# Mutations in an antibody Fv designed against a WXG100 family protein

The starting design was an antibody Fv modelled against a helical surface of a bacterial WXG100 family type VII secretion target. All structures and binding effects described here were predicted by computation, and none was measured.

Target sequence: MSQAIVDPAELRRFANNLRKFNQELEERMGALSAQLHALSATWRDQEHKKFVEDFEEQTKAIARYVESTNDHAPFLLRKADRIDEYLQQR

Starting design: VH: QVELVQSGAEVKKPGESLKISCKGSGYIFPNYYIGWVRQAPGKGLEWMGIIHELLDDLRYSPSFQGQVTISADKSISTAYLQWSSLKASDTAMYYCARSTRLVHPTNLKYWGQGTLVTVSS VL: DIALTQPASVSGSPGQSITISCTGTSSEEFELEELSWYQQHPGKAPKLMIYEVDKRNSGVSNRFSGSKSGNTASLTISGLQAEDEADYYCSSTAYSTKVLVFGGGTKLTVL

Computed backbone of the complex, before any changes:
Amino acid sequence: MSQAIVDPAELRRFANNLRKFNQELEERMGALSAQLHALSATWRDQEHKKFVEDFEEQTKAIARYVESTNDHAPFLLRKADRIDEYLQQR
Amino acid sequence: QVELVQSGAEVKKPGESLKISCKGSGYIFPNYYIGWVRQAPGKGLEWMGIIHELLDDLRYSPSFQGQVTISADKSISTAYLQWSSLKASDTAMYYCARSTRLVHPTNLKYWGQGTLVTVSS
Amino acid sequence: DIALTQPASVSGSPGQSITISCTGTSSEEFELEELSWYQQHPGKAPKLMIYEVDKRNSGVSNRFSGSKSGNTASLTISGLQAEDEADYYCSSTAYSTKVLVFGGGTKLTVL
Repeated sequence: MSQAIVDPAELRRFANNLRKFNQELEERMGALSAQLHALSATWRDQEHKKFVEDFEEQTKAIARYVESTNDHAPFLLRKADRIDEYLQQR
Repeated sequence: QVELVQSGAEVKKPGESLKISCKGSGYIFPNYYIGWVRQAPGKGLEWMGIIHELLDDLRYSPSFQGQVTISADKSISTAYLQWSSLKASDTAMYYCARSTRLVHPTNLKYWGQGTLVTVSS
Repeated sequence: DIALTQPASVSGSPGQSITISCTGTSSEEFELEELSWYQQHPGKAPKLMIYEVDKRNSGVSNRFSGSKSGNTASLTISGLQAEDEADYYCSSTAYSTKVLVFGGGTKLTVL
């Protein structure tokens, strides 16, 4: 028996979970950014300015993470498709 | 609440320059993609390019690379589309649109009203 | 070279269901999980109807649904109504080049 054929259904499950995690991270990050923007109406001191600058840098770092990992899900799906093709050959 | 308001219609002659604008409100402007979309009379939608100020991401469709300049000024929440020398073939409706997601530009939920640019002799 | 192909036109009678296809070229893979559908009435800006293949934008009737199979996405409109008469565009990103693409558009006529 083949020793190392990964189950394509498990690959697809993981790829879909990864995609959903990235989408949720984006959504939550956007919601926090909107909440911080709303606070700017009443919180306007130098501590607010510094906090916003730091928060924007953290937002940028998370956005770059999501961008870099978004390619992983299509890669895994393509791998699962290739395994299905192999398993269906006569 | 999220709104994109574009500058008014333009009537120009070939060879003239033009800069049109798209002002965003109701959101944190640099956190989302702004895309520019062209629609020539009677034709379909074409992506021209996108800009994301937070990510420093500026990309052009190959058909528009070197033909236009996309820029933004986050201090006034405004994106720009600019020609150095207009051609008659630039006659079209130009839309700006904002992405739904922070990182993916393909889902354009919010659209400007469009700017009609007419270039004729 | 990089294209999302749609039929030029589709027609249906009130109350019927119709489907509009959007197919990537065989030489390029698209991020179909990120595919969107837009509706455009004459003289108006496009309106996002479906995103991420099958998710309806807020305020969009449940008569609109999306799906995909292989390199083809589909928009289905059930219970066709006169106001559905419009142009419809799909949009996605090519994997290898990251180029943004609109489909050529489909004119829906309600007879």

The prefixes H: and L: mark the heavy and light chains, and unprefixed residues belong to the target. Numbering is sequential along each chain.

In CDR-H3, H:Arg101, H:Leu102, H:Val103 and H:His104 gathered around Glu26. CDR-H2 lay along the stretch from Thr59 to Glu67, and H:Ile28 of CDR-H1 rested on Ser33. The light chain reached Arg19, Gln23, Asp71 and Pro74. Each step was compared with its parent, the best design up to that point.

## 1. H:Leu54, H:Asp56 and H:Asp57

Mutating H:leucine 54 to isoleucine, H:aspartate 56 to glycine and H:aspartate 57 to phenylalanine weakened the modelled interaction. In the parent's CDR-H2, H:Leu54 lay against Thr59 and Lys60, and H:Asp56 formed a salt bridge with Lys60. The variant could not be placed reliably, but losing that bridge may have outweighed any relief of repulsion between H:Asp57 and Glu67.

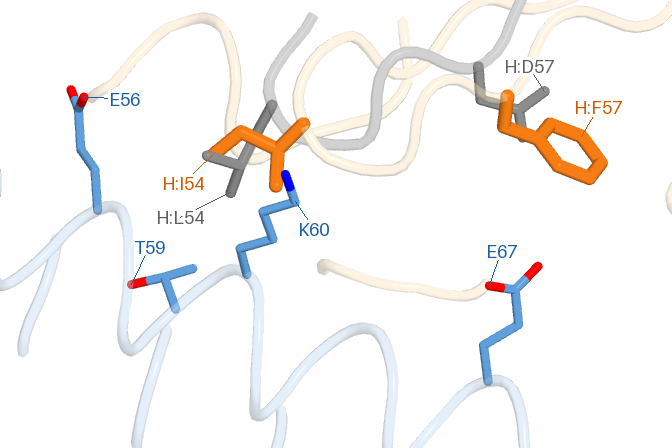
H:leucine 54 to isoleucine and H:aspartate 57 to phenylalanine, with old side chains gray, new ones orange, and target Glu56, Thr59, Lys60 and Glu67 blue. Each close-up shows one of several predicted models, with close polar atoms joined by dashes; the text follows the consensus of the predictions, so the two can differ.

## 2. H:Arg101

The mutation of H:arginine 101 to serine was expected to hurt. The arginine had packed against Gln23 and Glu26 and paired with the latter's charge. No dependable pose emerged, although a short, neutral serine could presumably replace neither the reach nor the salt bridge.

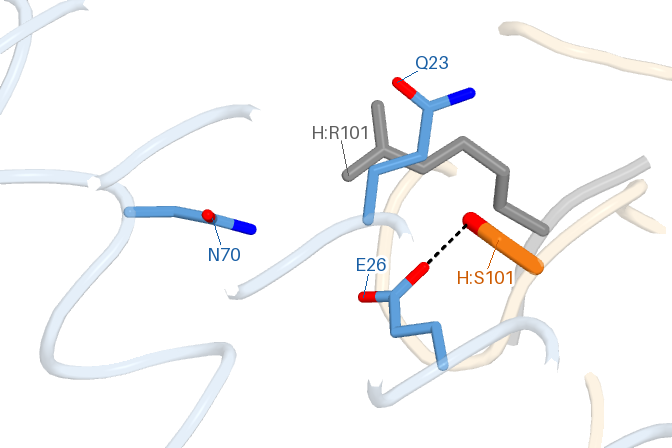
H:arginine 101 to serine, with Gln23, Glu26 and Asn70.

## 3. H:Leu55

Changing H:leucine 55 to tryptophan gave a weaker modelled interaction. Leucine had rested on Ala63 and Arg64, with a backbone hydrogen bond to Arg64. The indole may have been too bulky here, though its placement remained uncertain.

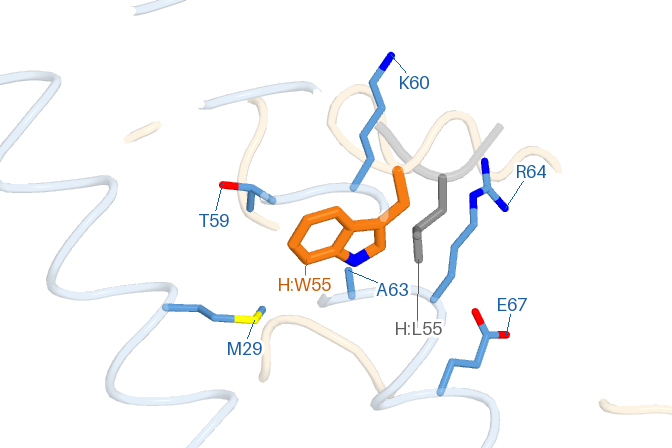
H:leucine 55 to tryptophan, with Lys60, Ala63, Arg64 and Glu67.

## 4. H:Ile28, H:Leu55 and H:Asp56

Together, H:isoleucine 28 to threonine, H:leucine 55 to valine and H:aspartate 56 to threonine were expected to hurt. They altered the residues that packed against Ser33, Ala63 and Arg64 and removed the charge partner of Lys60. Without a trustworthy pose, these possible costs could not be separated.

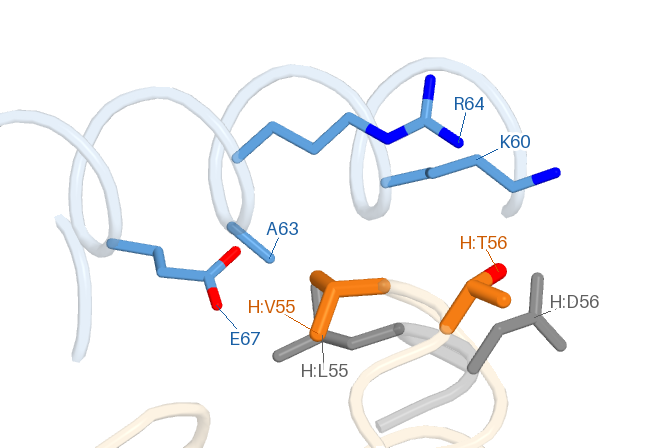
H:leucine 55 to valine and H:aspartate 56 to threonine, with Lys60, Ala63 and Arg64.

## 5. H:Leu54

The modelled interaction grew weaker on mutating H:leucine 54 to arginine. The new arrangement was unresolved, but a positive charge plausibly suited the site on Thr59 and Lys60 less well than leucine had.

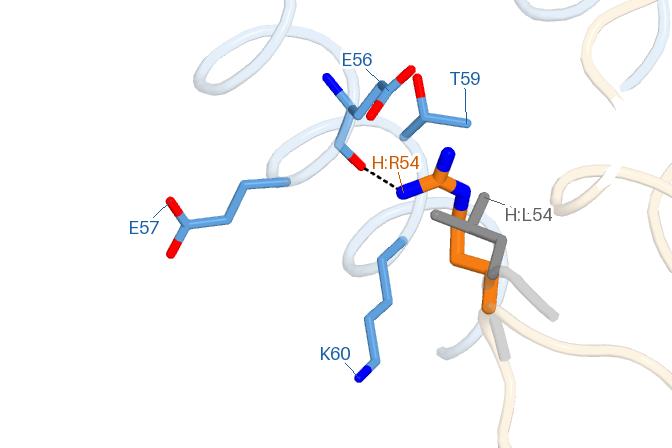
H:leucine 54 to arginine, with Glu56, Glu57, Thr59 and Lys60.

## 6. H:Val103, L:Glu29 and L:Tyr95

Combining H:valine 103 to aspartate, L:glutamate 29 to tryptophan and L:tyrosine 95 to leucine weakened the modelled interaction. H:Val103 had sat among Glu26, Ala63 and Val66, L:Tyr95 had lain on Pro74, and L:Glu29 had only grazed Arg78. A carboxylate beside Glu26 was a plausible liability, but no reliable structure supported this. The starting design remained the parent.

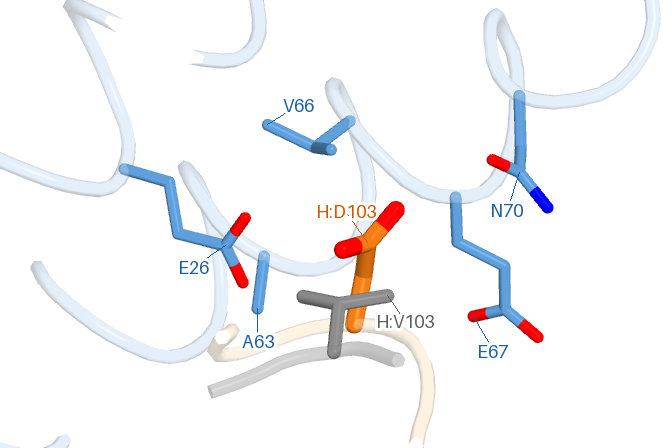
H:valine 103 to aspartate, with Glu26, Ala63, Val66 and Glu67.

## 7. L:Glu33

Changing L:glutamate 33 to tyrosine gave a stronger modelled interaction. The CDR-L1 glutamate had touched Arg19, whereas tyrosine lay against Pro74, Leu77, Arg78 and Asp81 and hydrogen-bonded to Asp81. An aromatic ring with a polar tip probably suited this mixed surface.

Nearby, L:Glu31 and L:Glu34 reached Pro74, and L:Glu31 paired with Arg78. Some contacts lapsed, including the hydrogen bond from H:His104 to Glu26. The mutation was carried forward.

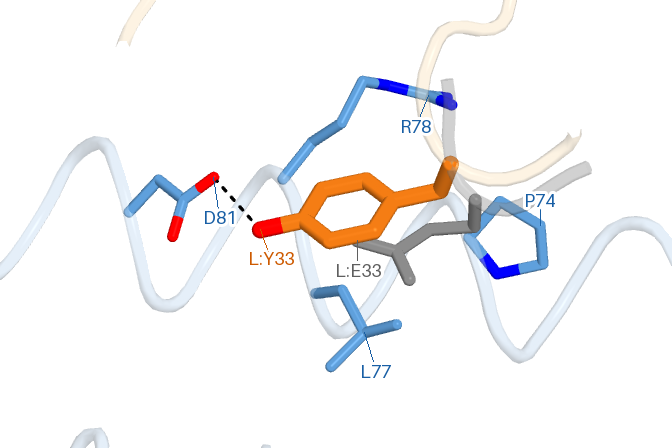
L:glutamate 33 to tyrosine, with Pro74, Leu77, Arg78 and Asp81, and the parent overlaid on the new pose.

## 8. H:Tyr33, L:Tyr33 and L:Glu34

The set of H:tyrosine 33 to serine, L:tyrosine 33 to glutamine and L:glutamate 34 to leucine was expected to hurt. L:Gln33 gave up the tyrosine's contacts and merely brushed Arg19, while L:Leu34 left Pro74. H:Ser33 lost only a marginal contact with Glu67, so the light-chain losses seemed the likelier cause, though they were not isolated. The parent was kept.

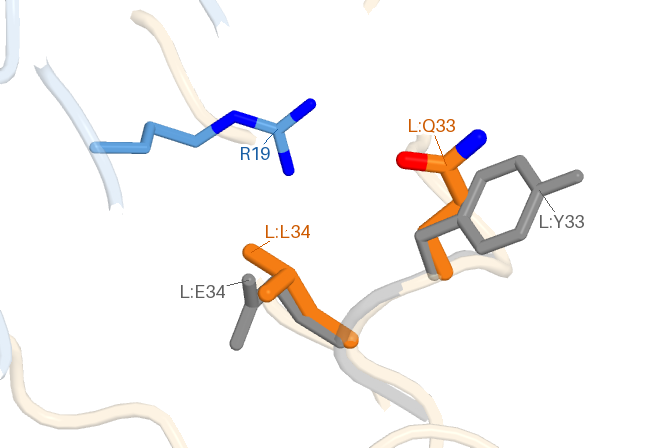
L:tyrosine 33 to glutamine and L:glutamate 34 to leucine, with Arg19 and the parent overlaid.

## 9. H:Leu54, H:Leu102 and L:Tyr95

After mutation of H:leucine 54 to glycine, H:leucine 102 to valine and L:tyrosine 95 to asparagine, the modelled interaction was far weaker. Glycine surrendered the packing against Thr59 and Lys60, and its neighbors lost the Lys60 salt bridge and the backbone hydrogen bond to Arg64, suggesting a loosened CDR-H2. L:Asn95 lacked the tyrosine's hydrogen bond to Arg78, whereas H:Val102 preserved the contacts with Glu26. None of these mutations was retained.

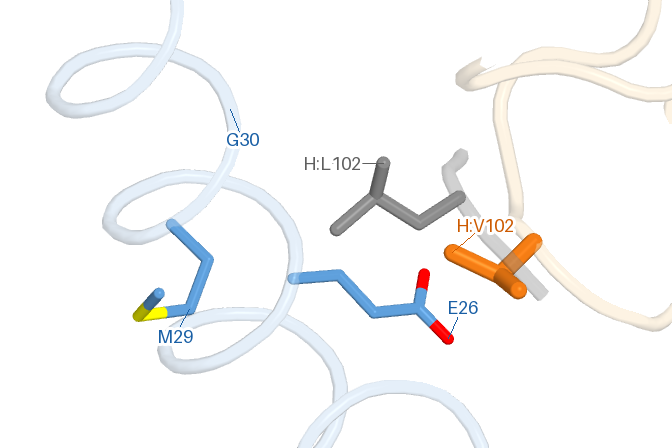
H:leucine 102 to valine, with Glu26, Met29 and Gly30.

## 10. H:Asn31, H:Tyr33 and H:His104

Together, H:asparagine 31 to phenylalanine, H:tyrosine 33 to arginine and H:histidine 104 to threonine were expected to help. H:Phe31 exchanged a hydrogen bond to Ser33 for packing across Ser33, Phe55, Glu56 and Thr59. Where histidine had scarcely reached Glu26 and Asn70, H:Thr104 hydrogen-bonded to both and added a backbone bond to Glu26. H:Arg33 made no lasting contact.

The pose shifted, and L:Glu31 lost its bridge to Arg78. Both the aromatic packing and the new hydrogen bonds may have contributed, and all three mutations entered the parent.

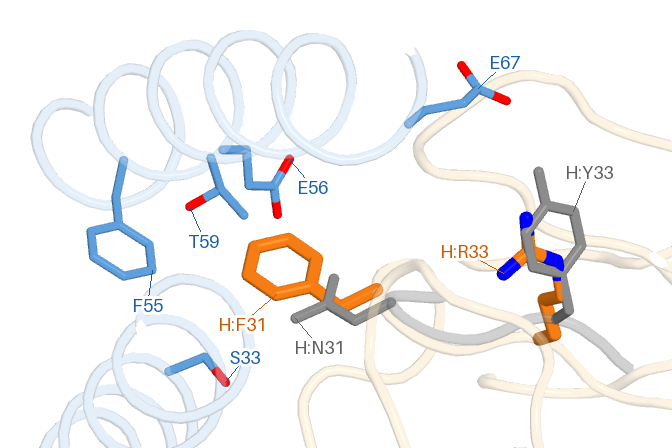
H:asparagine 31 to phenylalanine and H:tyrosine 33 to arginine, with Ser33, Phe55, Glu56, Thr59 and Glu67.

## 11. H:Arg101, L:Tyr95 and L:Lys98

Mutating H:arginine 101 to histidine, L:tyrosine 95 to isoleucine and L:lysine 98 to asparagine weakened the modelled interaction. H:His101 still touched Glu26 but formed no salt bridge, and L:Asn98 lost the bridge to Asp71. Tyrosine had packed against Pro74 and hydrogen-bonded to Arg78, while isoleucine only skimmed Arg78. Renewed CDR-L1 contacts apparently did not compensate, and the parent stood.

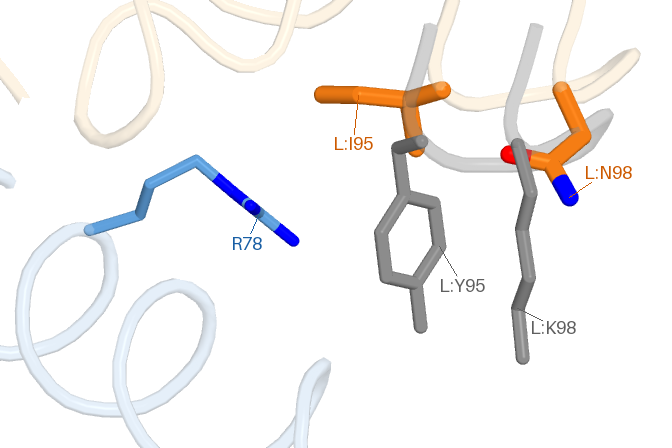
L:tyrosine 95 to isoleucine and L:lysine 98 to asparagine, with Arg78 and the parent overlaid.

## 12. H:Gly26

The change of H:glycine 26 to threonine was expected to hurt greatly. Both residues made only glancing contact with His37, so local contacts did not explain the result. The pose moved, and despite gains elsewhere, H:Phe31 left Phe55 and H:Asp56 lost its bridge to Lys60. Glycine may have allowed a loop shape that the branched threonine resisted, and it was retained.

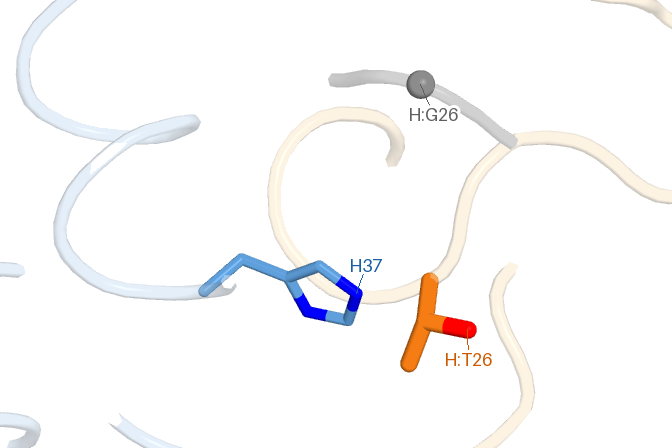
H:glycine 26 to threonine, with His37 and the parent overlaid.

## 13. L:Glu52

The modelled interaction grew stronger on mutating L:glutamate 52 to glutamine. Either residue hydrogen-bonded from CDR-L2 to Gln23, so the contacts offered no explanation. Removing a negative charge from an acidic region of the light chain may have improved the electrostatics. This variant became the parent.

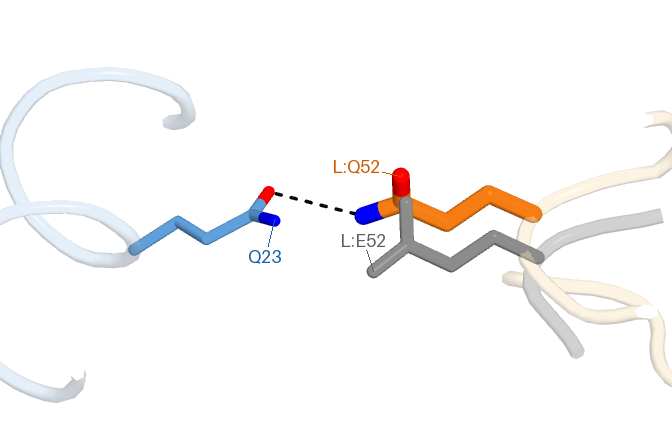
L:glutamate 52 to glutamine, with Gln23.

## 14. L:Glu28

Changing L:glutamate 28 to proline left the modelled interaction essentially unchanged. Glutamate had leaned on Arg78 and proline made no persistent contact, which suggested that this contact was dispensable. The mutation was not adopted.

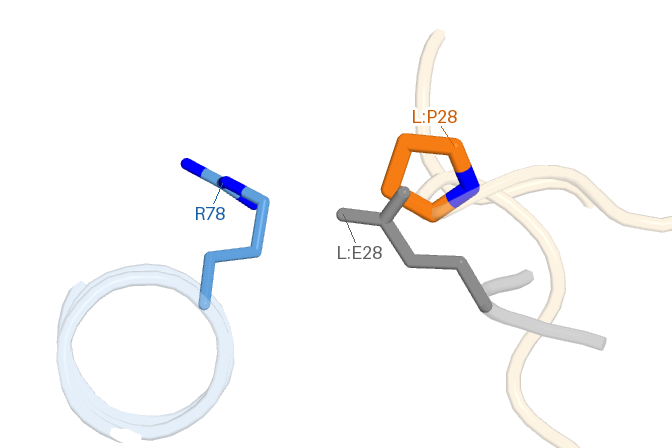
L:glutamate 28 to proline, with Arg78.

## 15. H:Phe31, H:Leu55 and H:Asp57

Combining H:phenylalanine 31 to tyrosine, H:leucine 55 to glycine and H:aspartate 57 to proline made the modelled interaction much weaker. H:Tyr31 kept the phenylalanine's partners. In CDR-H2, however, the packing against Ala63, Arg64 and Glu67 vanished with the leucine, H:Pro57 made no stable contact, and H:Asp56 traded Lys60 for proximity to the like-charged Glu67. Glycine and proline may have reshaped the loop. The parent was kept.

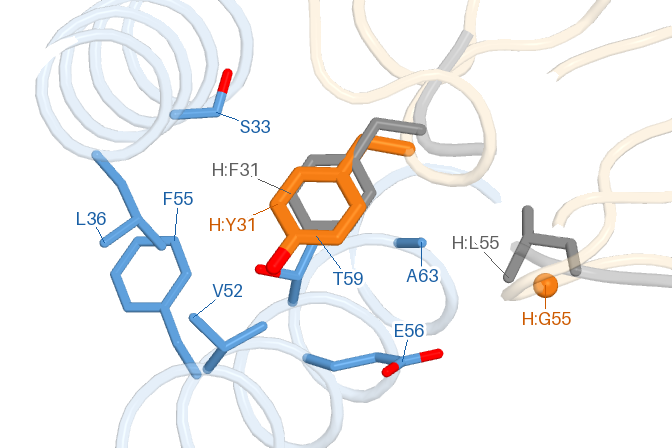
H:phenylalanine 31 to tyrosine and H:leucine 55 to glycine, with Ser33, Phe55, Glu56, Thr59 and Ala63.

## The final design and the target's preferences

The best design came from step 13, and its confidently modelled interaction was far stronger than that of the start. It carried L:Tyr33 from step 7, H:Phe31, H:Arg33 and H:Thr104 from step 10, and L:Gln52.

Final design: VH: QVELVQSGAEVKKPGESLKISCKGSGYIFPFYRIGWVRQAPGKGLEWMGIIHELLDDLRYSPSFQGQVTISADKSISTAYLQWSSLKASDTAMYYCARSTRLVTPTNLKYWGQGTLVTVSS VL: DIALTQPASVSGSPGQSITISCTGTSSEEFELYELSWYQQHPGKAPKLMIYQVDKRNSGVSNRFSGSKSGNTASLTISGLQAEDEADYYCSSTAYSTKVLVFGGGTKLTVL

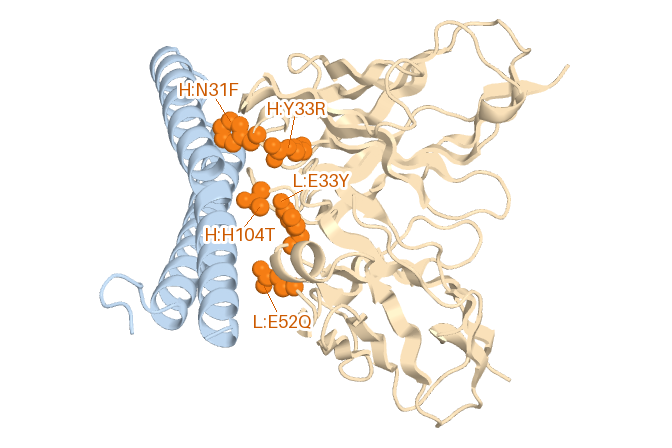
The final complex, with the target pale blue, the binder pale orange and side chains differing from the start as orange spheres.

The predictions favored a CDR-H3 built around Glu26, with a long, positive side chain at H:101, a compact hydrophobe at H:103 and a small hydrogen-bonding residue at H:104 that also reached Asn70. Alongside, they favored an aromatic ring at H:31 against Phe55, leucines at H:54 and H:55, and an acid at H:56 facing Lys60. In the light chain, they preferred a neutral amide at L:52 for Gln23, tyrosines at L:33 and L:95, and a positive charge at L:98 for Asp71. L:Tyr33 was not among the final pose's main contacts, however, and L:Leu32 covered Pro74 and Leu77 there. The preferences at H:31, H:56, H:103, H:104, L:95 and L:98 rested on combined mutations and were less certain.

The predictions disfavored arginine at H:54, tryptophan at H:55 and variants that sacrificed the salt bridges to Glu26, Lys60 or Asp71. The largest predicted losses accompanied replacing H:Gly26 or introducing glycine at either CDR-H2 leucine, suggesting that loop shape needed preserving along with side-chain chemistry.